# Working Through a Basic, Greasy Patch on uL18

The target is the large ribosomal subunit protein uL18 from Malacoplasma penetrans, possibly a single domain of it. The binder is a nanobody, numbered sequentially along its chain.

Target sequence: MKNINLNRKEKRTERHKKVLRKFRKIDNDLPRLRITKTNQHIFAQLLDDNKNIVIASSSSVQLKLANGNIENSKKVGEDIAKKAISKKIKAINFDCGGSKYHGRVSALADAARKTGLKF

Starting binder sequence: QVQLVESGGGLVQAGGSLRLSCAASESTFSTYNAGWFRQAPGPEREFVATIDSSDGDPYYRNSVKGRFTISRDNAKNTVYLQMNNMKPEDTAVYYCAAIRPYSLFRPDGTEYWGQGTQVTVSS

Computed backbone of the complex, before any changes:
Amino acid sequence: MKNINLNRKEKRTERHKKVLRKFRKIDNDLPRLRITKTNQHIFAQLLDDNKNIVIASSSSVQLKLANGNIENSKKVGEDIAKKAISKKIKAINFDCGGSKYHGRVSALADAARKTGLKF
Amino acid sequence: QVQLVESGGGLVQAGGSLRLSCAASESTFSTYNAGWFRQAPGPEREFVATIDSSDGDPYYRNSVKGRFTISRDNAKNTVYLQMNNMKPEDTAVYYCAAIRPYSLFRPDGTEYWGQGTQVTVSS
């Protein structure tokens, strides 16, 4: 019998399932902007789930930043938004990958919105 | 503060049509994205249709594309939802929304909600 308490990885997986269920409630075919993070870095992928391709990507690693802190997360958000807009994508579904919409993730999202993405 | 008042809800047979209207109390409504969300029994309102205030582009949930049309008349501070070929699964309370700029689809991006109007589609 499985333990009633979920470990840290299982809790993240369950939160991500909840996020994906919310996308089903939105029910549109817009690209998905998926955010993942590690202790040191933050990553953004713009995904076309219908074609199973990555349209564009950015990260604190790609931008050669020392880390994915709040200030650098803003730079990643700006970069991915510019790449999306250059491909004529102005509206997306934001997917924080089971992370809280807070701190580094919200800083990235706010910068993406200020650059022109809508979600 | 913007007040939103929905009208046009009611009972319709499957395949029928209804037109919802949402009148806003303030002309500043024109600076918000406008939209319609709906809530069947359950915890959250789901996106139905929005219209972007900056360029007038509409967005629709897939299950209503081709059947529903959102439109907006800024001179009347009013947003409309024309609902054609209605199905029992469209049964819900429909809410008008004044949505913050750069937000379109998430309920938590909505600044002001209407009180809701019941739409019931009988089979």

The site poses a mixed problem. The target offers positive charge at Lys25, Lys90, Arg113 and Lys118, greasy surface at Ile26, Leu30, Phe94 and Phe119, and a small acidic stretch at Asp27 and Asp29. A binder must answer each with suitable chemistry while holding one consistent pose. All structures and binding outcomes here are computed predictions, not measurements.

Each variant is compared with the template, meaning the best design so far. The first template is the starting binder.

## Asp55Tyr

What does changing Asp55, in CDR2, to tyrosine do to binding?

Prediction: Decline. Asp55 forms a salt bridge with the target's Lys90, whereas Tyr55 makes only slight contact with it. The likely reason is charge: a neutral ring cannot replace an acid facing a lysine. The template stays unchanged.

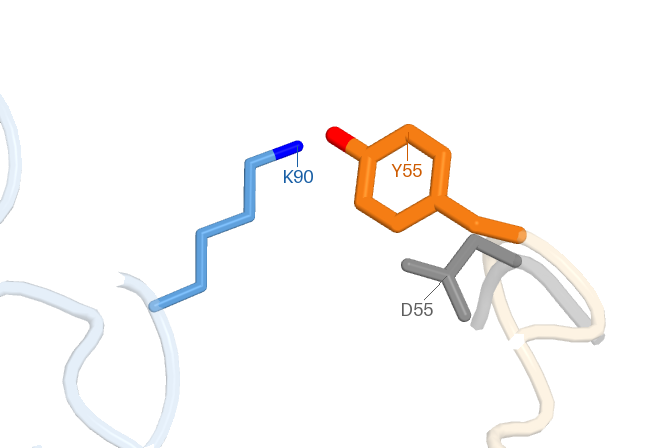
Asp55Tyr beside the target's Lys90, with the old side chain gray, the new one orange and target residues blue. The close-ups each come from a single predicted structure, whose polar contacts are dashed; the text follows the consensus of the predictions, so the two can differ.

## Ser54Phe

Next door in CDR2, Ser54 becomes phenylalanine. Compared with the template, does binding improve?

Prediction: No, it is on a par. Ser54 hydrogen-bonds to the target's Lys118, and Phe54 finds no lasting partner. This polar contact seems to be worth little by itself, perhaps because Asp52 still engages the same lysine. The template is retained.

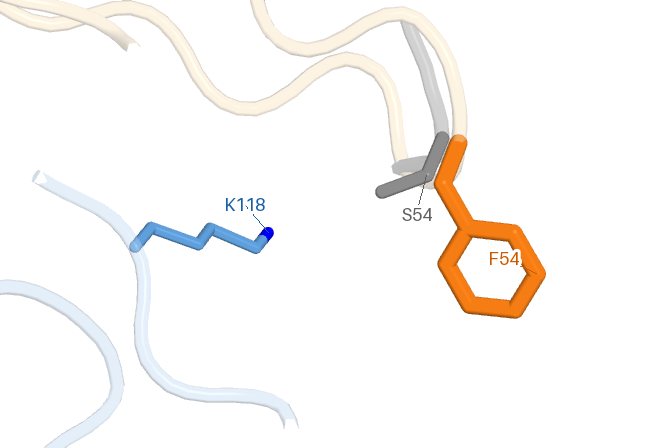
Ser54Phe beside the target's Lys118.

## Leu104Pro

Would replacing Leu104, in CDR3, with proline hurt the binder's grip?

Prediction: Yes, it would weaken binding greatly. Leu104 lies against the target's Lys118, but the modelled placement of Pro104 is too uncertain to read contacts from. Proline's rigid ring probably cannot reproduce the shape of leucine's flexible side chain. The change is dropped.

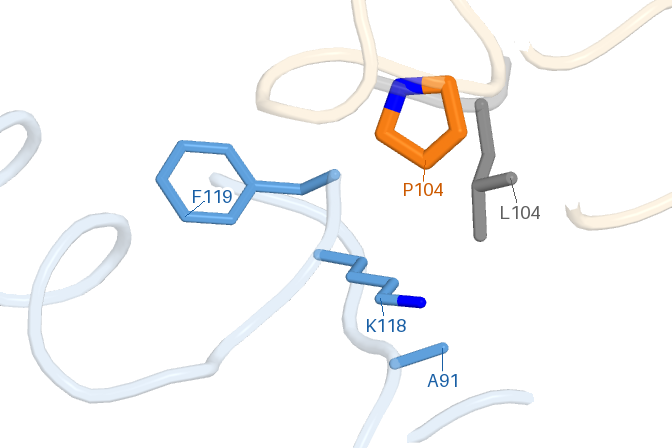
Leu104Pro, laid onto the earlier design's pose, near the target's Ala91, Lys118 and Phe119.

## Tyr59Asn

Does exchanging Tyr59, in CDR2, for asparagine compromise recognition of the target?

Prediction: Yes, recognition is compromised. Tyr59 rests on the target's Ala91, and Asn59 has no stable contact. The whole pose moves, losing Ser54's bond to Lys118, Asp55's salt bridge with Lys90 and a backbone pairing between Tyr102 and Phe119. A small polar side chain is probably a poor substitute for a broad aromatic one here. The template does not change.

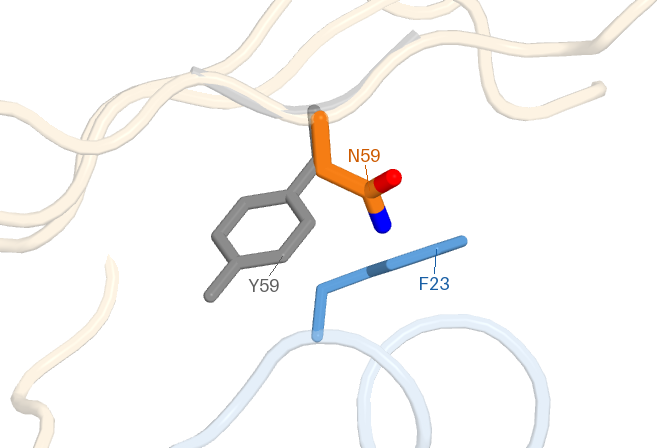
Tyr59Asn, with the old binder laid onto the new pose, near the target's Phe23.

## Asp57Thr/Arg106Trp

Two changes come together: Asp57 in CDR2 becomes threonine, and Arg106 in CDR3 becomes tryptophan. What is the binding consequence?

Prediction: Improvement. Asp57 gives up a salt bridge with the target's Lys90, and Thr57 makes no lasting contact. Arg106 merely grazes Phe94 and Phe119, while Trp106 covers both and Tyr101 as well. Arg61 loses a hydrogen bond to Lys25's backbone. Aromatic contact at 106 plausibly outweighs these losses, but the pair is not separated, so neither change can claim the gain. Both enter the template.

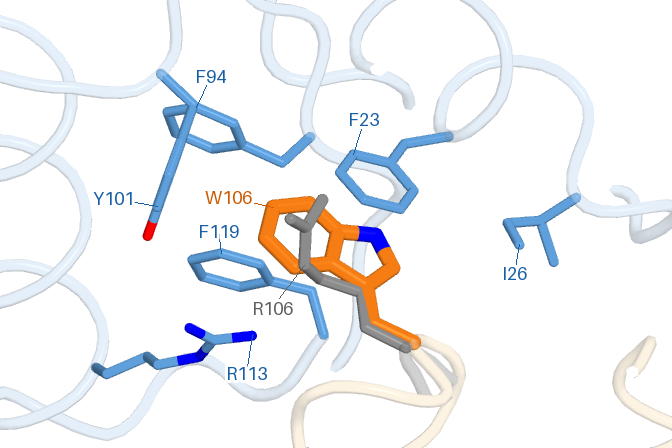
Arg106Trp among the target's Phe23, Ile26, Phe94, Tyr101, Arg113 and Phe119.

## Leu104Ser

Position 104 in CDR3 is changed again, now from leucine to serine. Does binding improve on the new template?

Prediction: No, it declines sharply. Leu104 touches the target's Lys118 and pairs backbone to backbone with Phe119. Ser104 cannot be placed reliably in the model. Serine is smaller and more polar, so it probably cannot fill leucine's space. The template keeps Leu104.

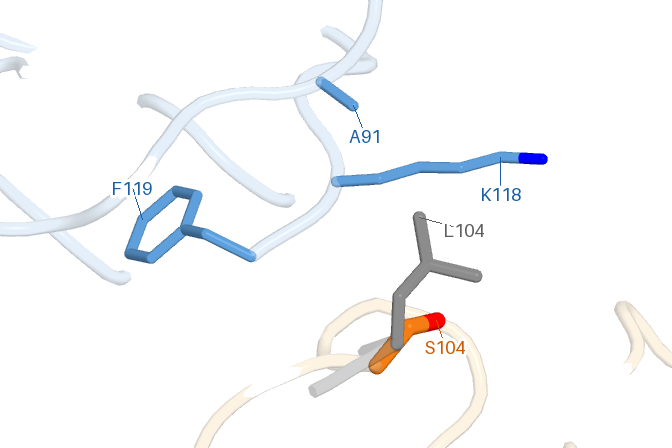
Leu104Ser near the target's Ala91, Lys118 and Phe119.

## Phe105Met

Would methionine in place of Phe105, in CDR3, hurt the grip?

Prediction: Yes, binding should weaken. Phe105 nestles against the target's Ile26, Leu30, Ala91 and Phe119; Met105 keeps only the first two. Neighboring Trp106 also loses Tyr101 and Phe119. Methionine is greasy but lacks a flat aromatic face, which may be why it covers less. The change is not kept.

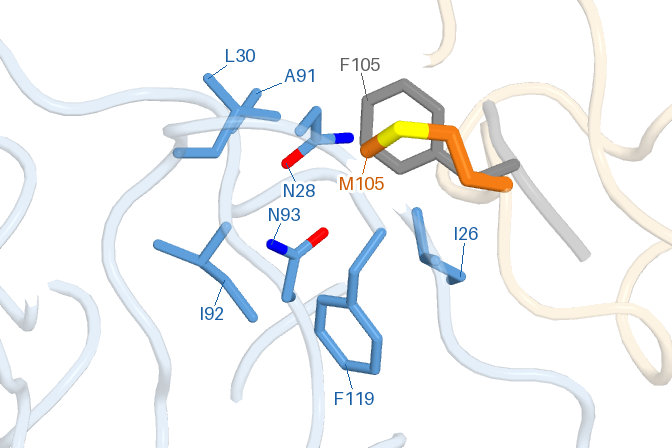
Phe105Met among the target's Ile26, Asn28, Leu30, Ala91, Ile92, Asn93 and Phe119.

## Tyr59Arg/Tyr102Ser

Tyr59 in CDR2 becomes arginine while Tyr102 in CDR3 becomes serine. Is recognition compromised?

Prediction: Yes, severely. Tyr59 covers Leu30 and Ala91 on the target. Tyr102 lies against Arg113 and Gly116, and its backbone bonds to Arg113 and Phe119. Neither replacement has a trustworthy modelled position. Placing a positive charge at 59, near Lys90, may be unfavorable, but the joint result cannot be divided between the changes. The template holds.

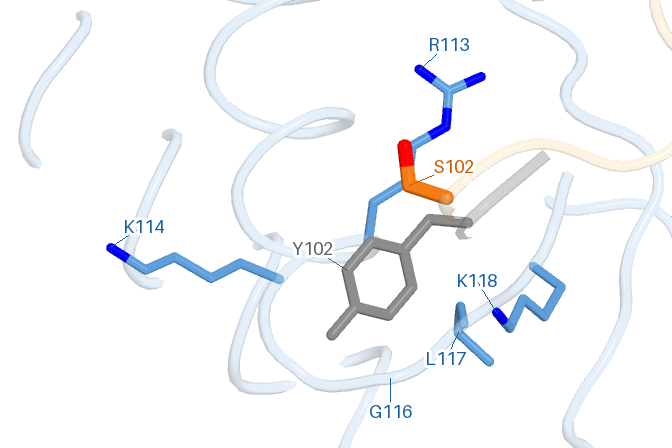
Tyr102Ser near the target's Arg113, Lys114, Gly116, Leu117 and Lys118.

## Ser54Arg/Leu104Pro

Ser54 in CDR2 becomes arginine, and Leu104 in CDR3 becomes proline. What is the effect?

Prediction: Decline, and a large one. The template's Ser54 bonds to the target's Lys118, which Leu104 also touches while pairing with Phe119 through its backbone. Neither new residue is placed with confidence. Arg54 would bring like charge toward Lys118, yet Leu104Pro is already very damaging alone, so arginine's share remains unknown. Both changes are discarded.

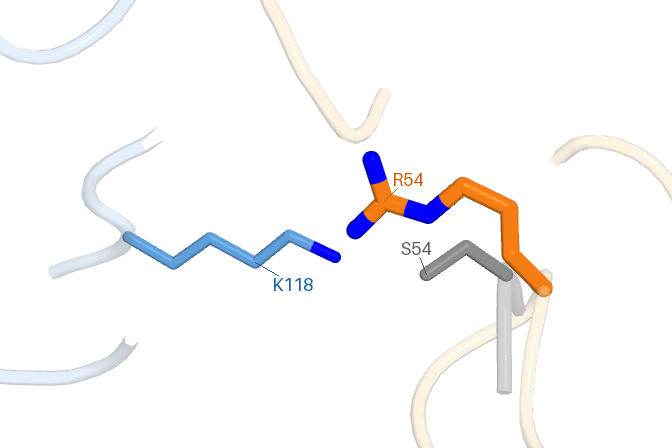
Ser54Arg, laid onto the earlier design's pose, near the target's Lys118.

## Phe105Gly/Trp106Met

In CDR3, Phe105 becomes glycine and Trp106 becomes methionine. Is binding better than the template's?

Prediction: No, it is far worse. Phe105's contacts with the target's Ile26, Leu30 and Ala91 vanish, leaving Gly105 a faint touch on Phe119. Met106 still reaches Phe94, Tyr101 and Phe119, as Trp106 does. Leu104 gains Phe119 and Asp108 gains a salt bridge with Arg113, but Asp55 loses Lys90. The missing side chain at 105 is a plausible cause, though the changes are not tested apart. The template stands.

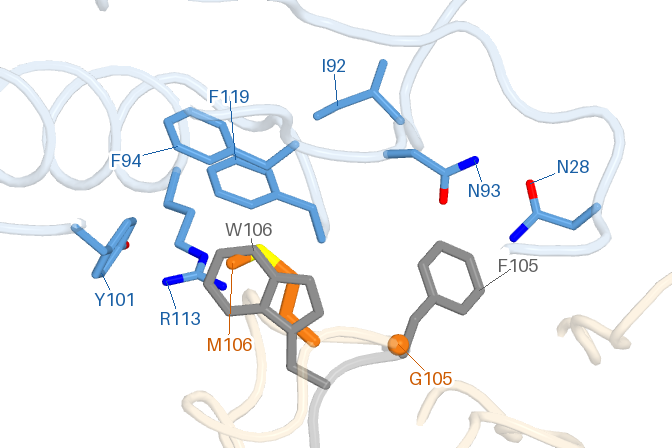
Phe105Gly/Trp106Met among the target's Asn28, Ile92, Asn93, Phe94, Tyr101, Arg113 and Phe119.

## Tyr102Gly

Would stripping Tyr102, in CDR3, down to glycine hurt the grip?

Prediction: No, it would improve it. Tyr102's ring lies against the target's Arg113 and Gly116, and that contact disappears. Gly102 nevertheless keeps the backbone bonds to Arg113 and Phe119. The side chain therefore looks dispensable, though the contacts do not show why removing it helps. Gly102 joins the template.

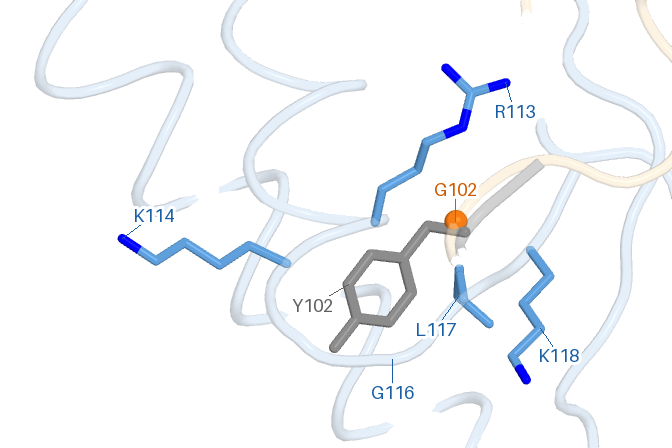
Tyr102Gly near the target's Arg113, Lys114, Gly116, Leu117 and Lys118.

## Asp52Ser

Does serine in place of Asp52, in CDR2, compromise recognition?

Prediction: Yes, recognition suffers. Asp52 both lies against the target's Lys118 and forms a salt bridge with it; Ser52 scarcely reaches it. Losing the negative charge opposite a lysine is the likely cost. The template retains Asp52.

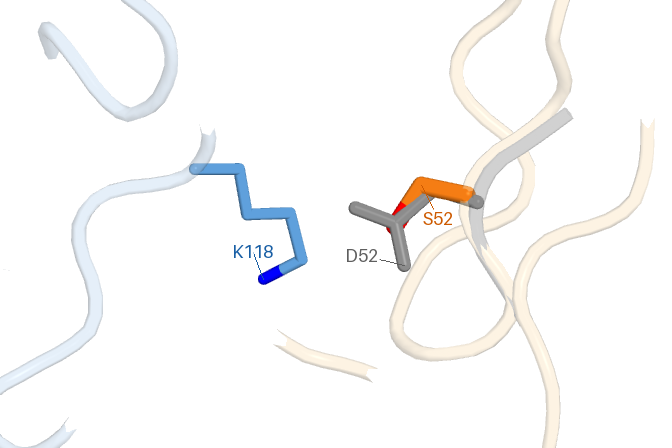
Asp52Ser beside the target's Lys118.

## Phe105Arg

Phe105, in CDR3, now becomes arginine. What happens to binding?

Prediction: Decline, by a wide margin. Phe105 covers the target's Ile26, Leu30 and Phe119 and pairs with Phe119 through its backbone. Arg105 offers only a hydrogen bond to Asn93. Asn62 newly touches Ile26 and Lys65 gains a salt bridge with Asp29, but Asn62's bond to Asp29, Ser63's to Asp27 and Trp106's contact with Arg24 are lost. A charged side chain probably suits this greasy pocket poorly. The change is rejected.

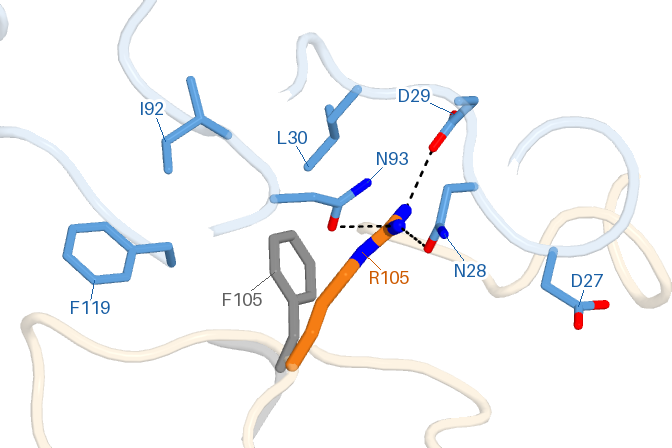
Phe105Arg among the target's Asp27, Asn28, Asp29, Leu30, Ile92, Asn93 and Phe119.

## Asp108Tyr

Asp108, late in CDR3, is replaced by tyrosine. Does the variant bind better than the template?

Prediction: No, binding declines. Asp108 forms salt bridges with the target's Arg21 and Arg24, and Tyr108 has no settled contact. Trp106 also loses Arg24, Phe94 and Phe119, while Glu44 gains contact with Arg24. Removing an acid that faces two arginines is a plausible cause. The template remains as it was.

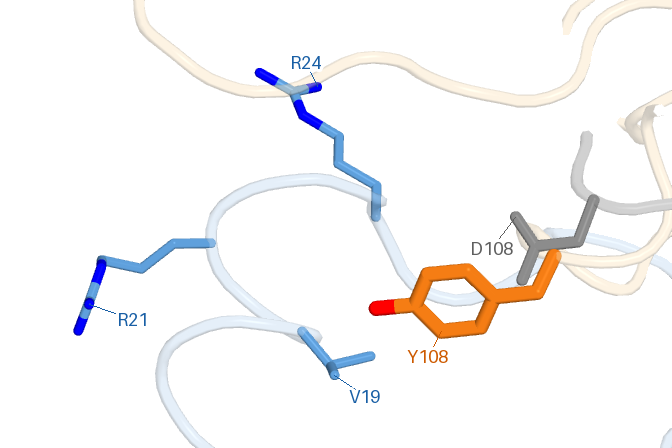
Asp108Tyr near the target's Val19, Arg21 and Arg24.

## Leu104Ile

Would the modest swap of Leu104, in CDR3, for isoleucine hurt the grip?

Prediction: Yes, it would weaken binding greatly. Ile104 still lies against the target's Lys118, as Leu104 does. Elsewhere, Trp106 trades Arg24, Phe94 and Tyr101 for Lys22, while Glu44 and Arg61 gain bonds to Lys25. The different branching may disturb the neighboring loop, but these contacts do not fully explain so large a loss. Leu104 stays.

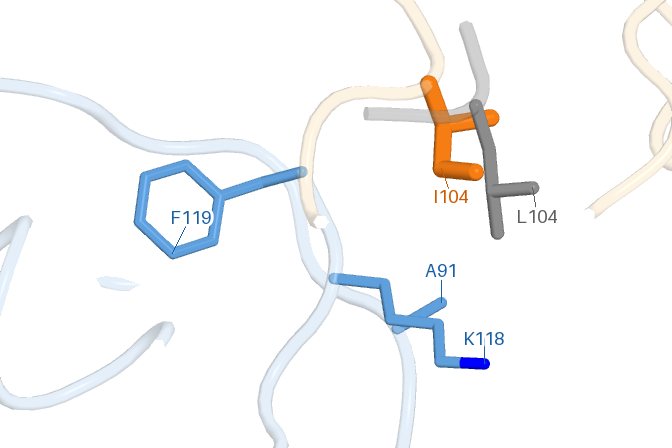
Leu104Ile near the target's Ala91, Lys118 and Phe119.

## Ser103Tyr

Does changing Ser103, in CDR3, to tyrosine compromise recognition?

Prediction: No, recognition improves. Ser103 makes only marginal contact with the target's Arg113 and Phe119. Tyr103 lies against Arg113 and hydrogen-bonds to it. Arg61 also regains its bond to Lys25's backbone, while Trp106 loses Arg24. A larger side chain with both a ring and a hydroxyl probably uses this arginine better. Tyr103 enters the template.

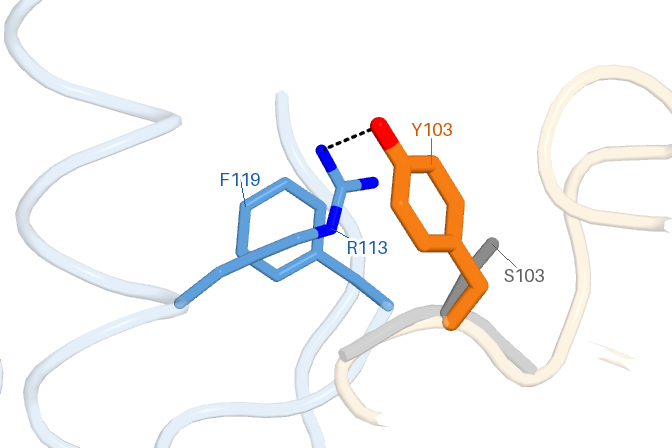
Ser103Tyr near the target's Arg113 and Phe119.

## The resulting design

The best design carries Asp57Thr, Tyr102Gly, Ser103Tyr and Arg106Trp, and is predicted to bind far better than the starting binder.

Final binder sequence: QVQLVESGGGLVQAGGSLRLSCAASESTFSTYNAGWFRQAPGPEREFVATIDSSDGTPYYRNSVKGRFTISRDNAKNTVYLQMNNMKPEDTAVYYCAAIRPGYLFWPDGTEYWGQGTQVTVSS

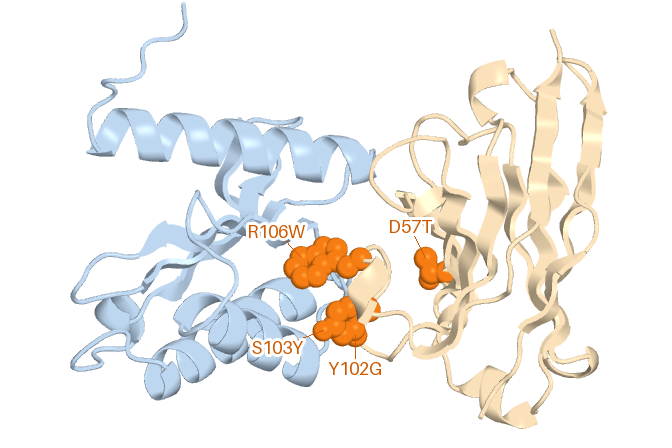
The whole final complex, with the target pale blue, the binder pale orange and the side chains that differ from the start shown as orange spheres.

## What this target wants from a binder

The predictions favor acids facing the target's basic patches: Asp52 for Lys118, Asp55 for Lys90 and, less directly, Asp108 for Arg21 and Arg24. Neutral replacements at all three are predicted to weaken binding. Not every acid is essential, since Asp57 is lost in an improved variant, though Trp106 arrives with it. Position 54 tolerates phenylalanine.

The greasy surface favors Phe105 over methionine or arginine, and Tyr59 over asparagine. Trp106 is promising, but its benefit is never isolated from Thr57. Leu104 is the strictest position: proline, serine and isoleucine each cause a large predicted loss, so even a similar greasy residue is risky.

Around Arg113, the models favor glycine at 102, where the backbone does the bonding, and tyrosine at 103. The framework residues Arg61, Asn62 and Ser63 hold the stretch from Lys25 to Asp29; they are never varied, so keeping them is the cautious choice.

Best avoided are arginine at 105 and small or polar side chains where aromatic ones cover greasy surface. Arginine at 54 or 59 is also suspect, but it appears only alongside other changes, so that warning stays tentative.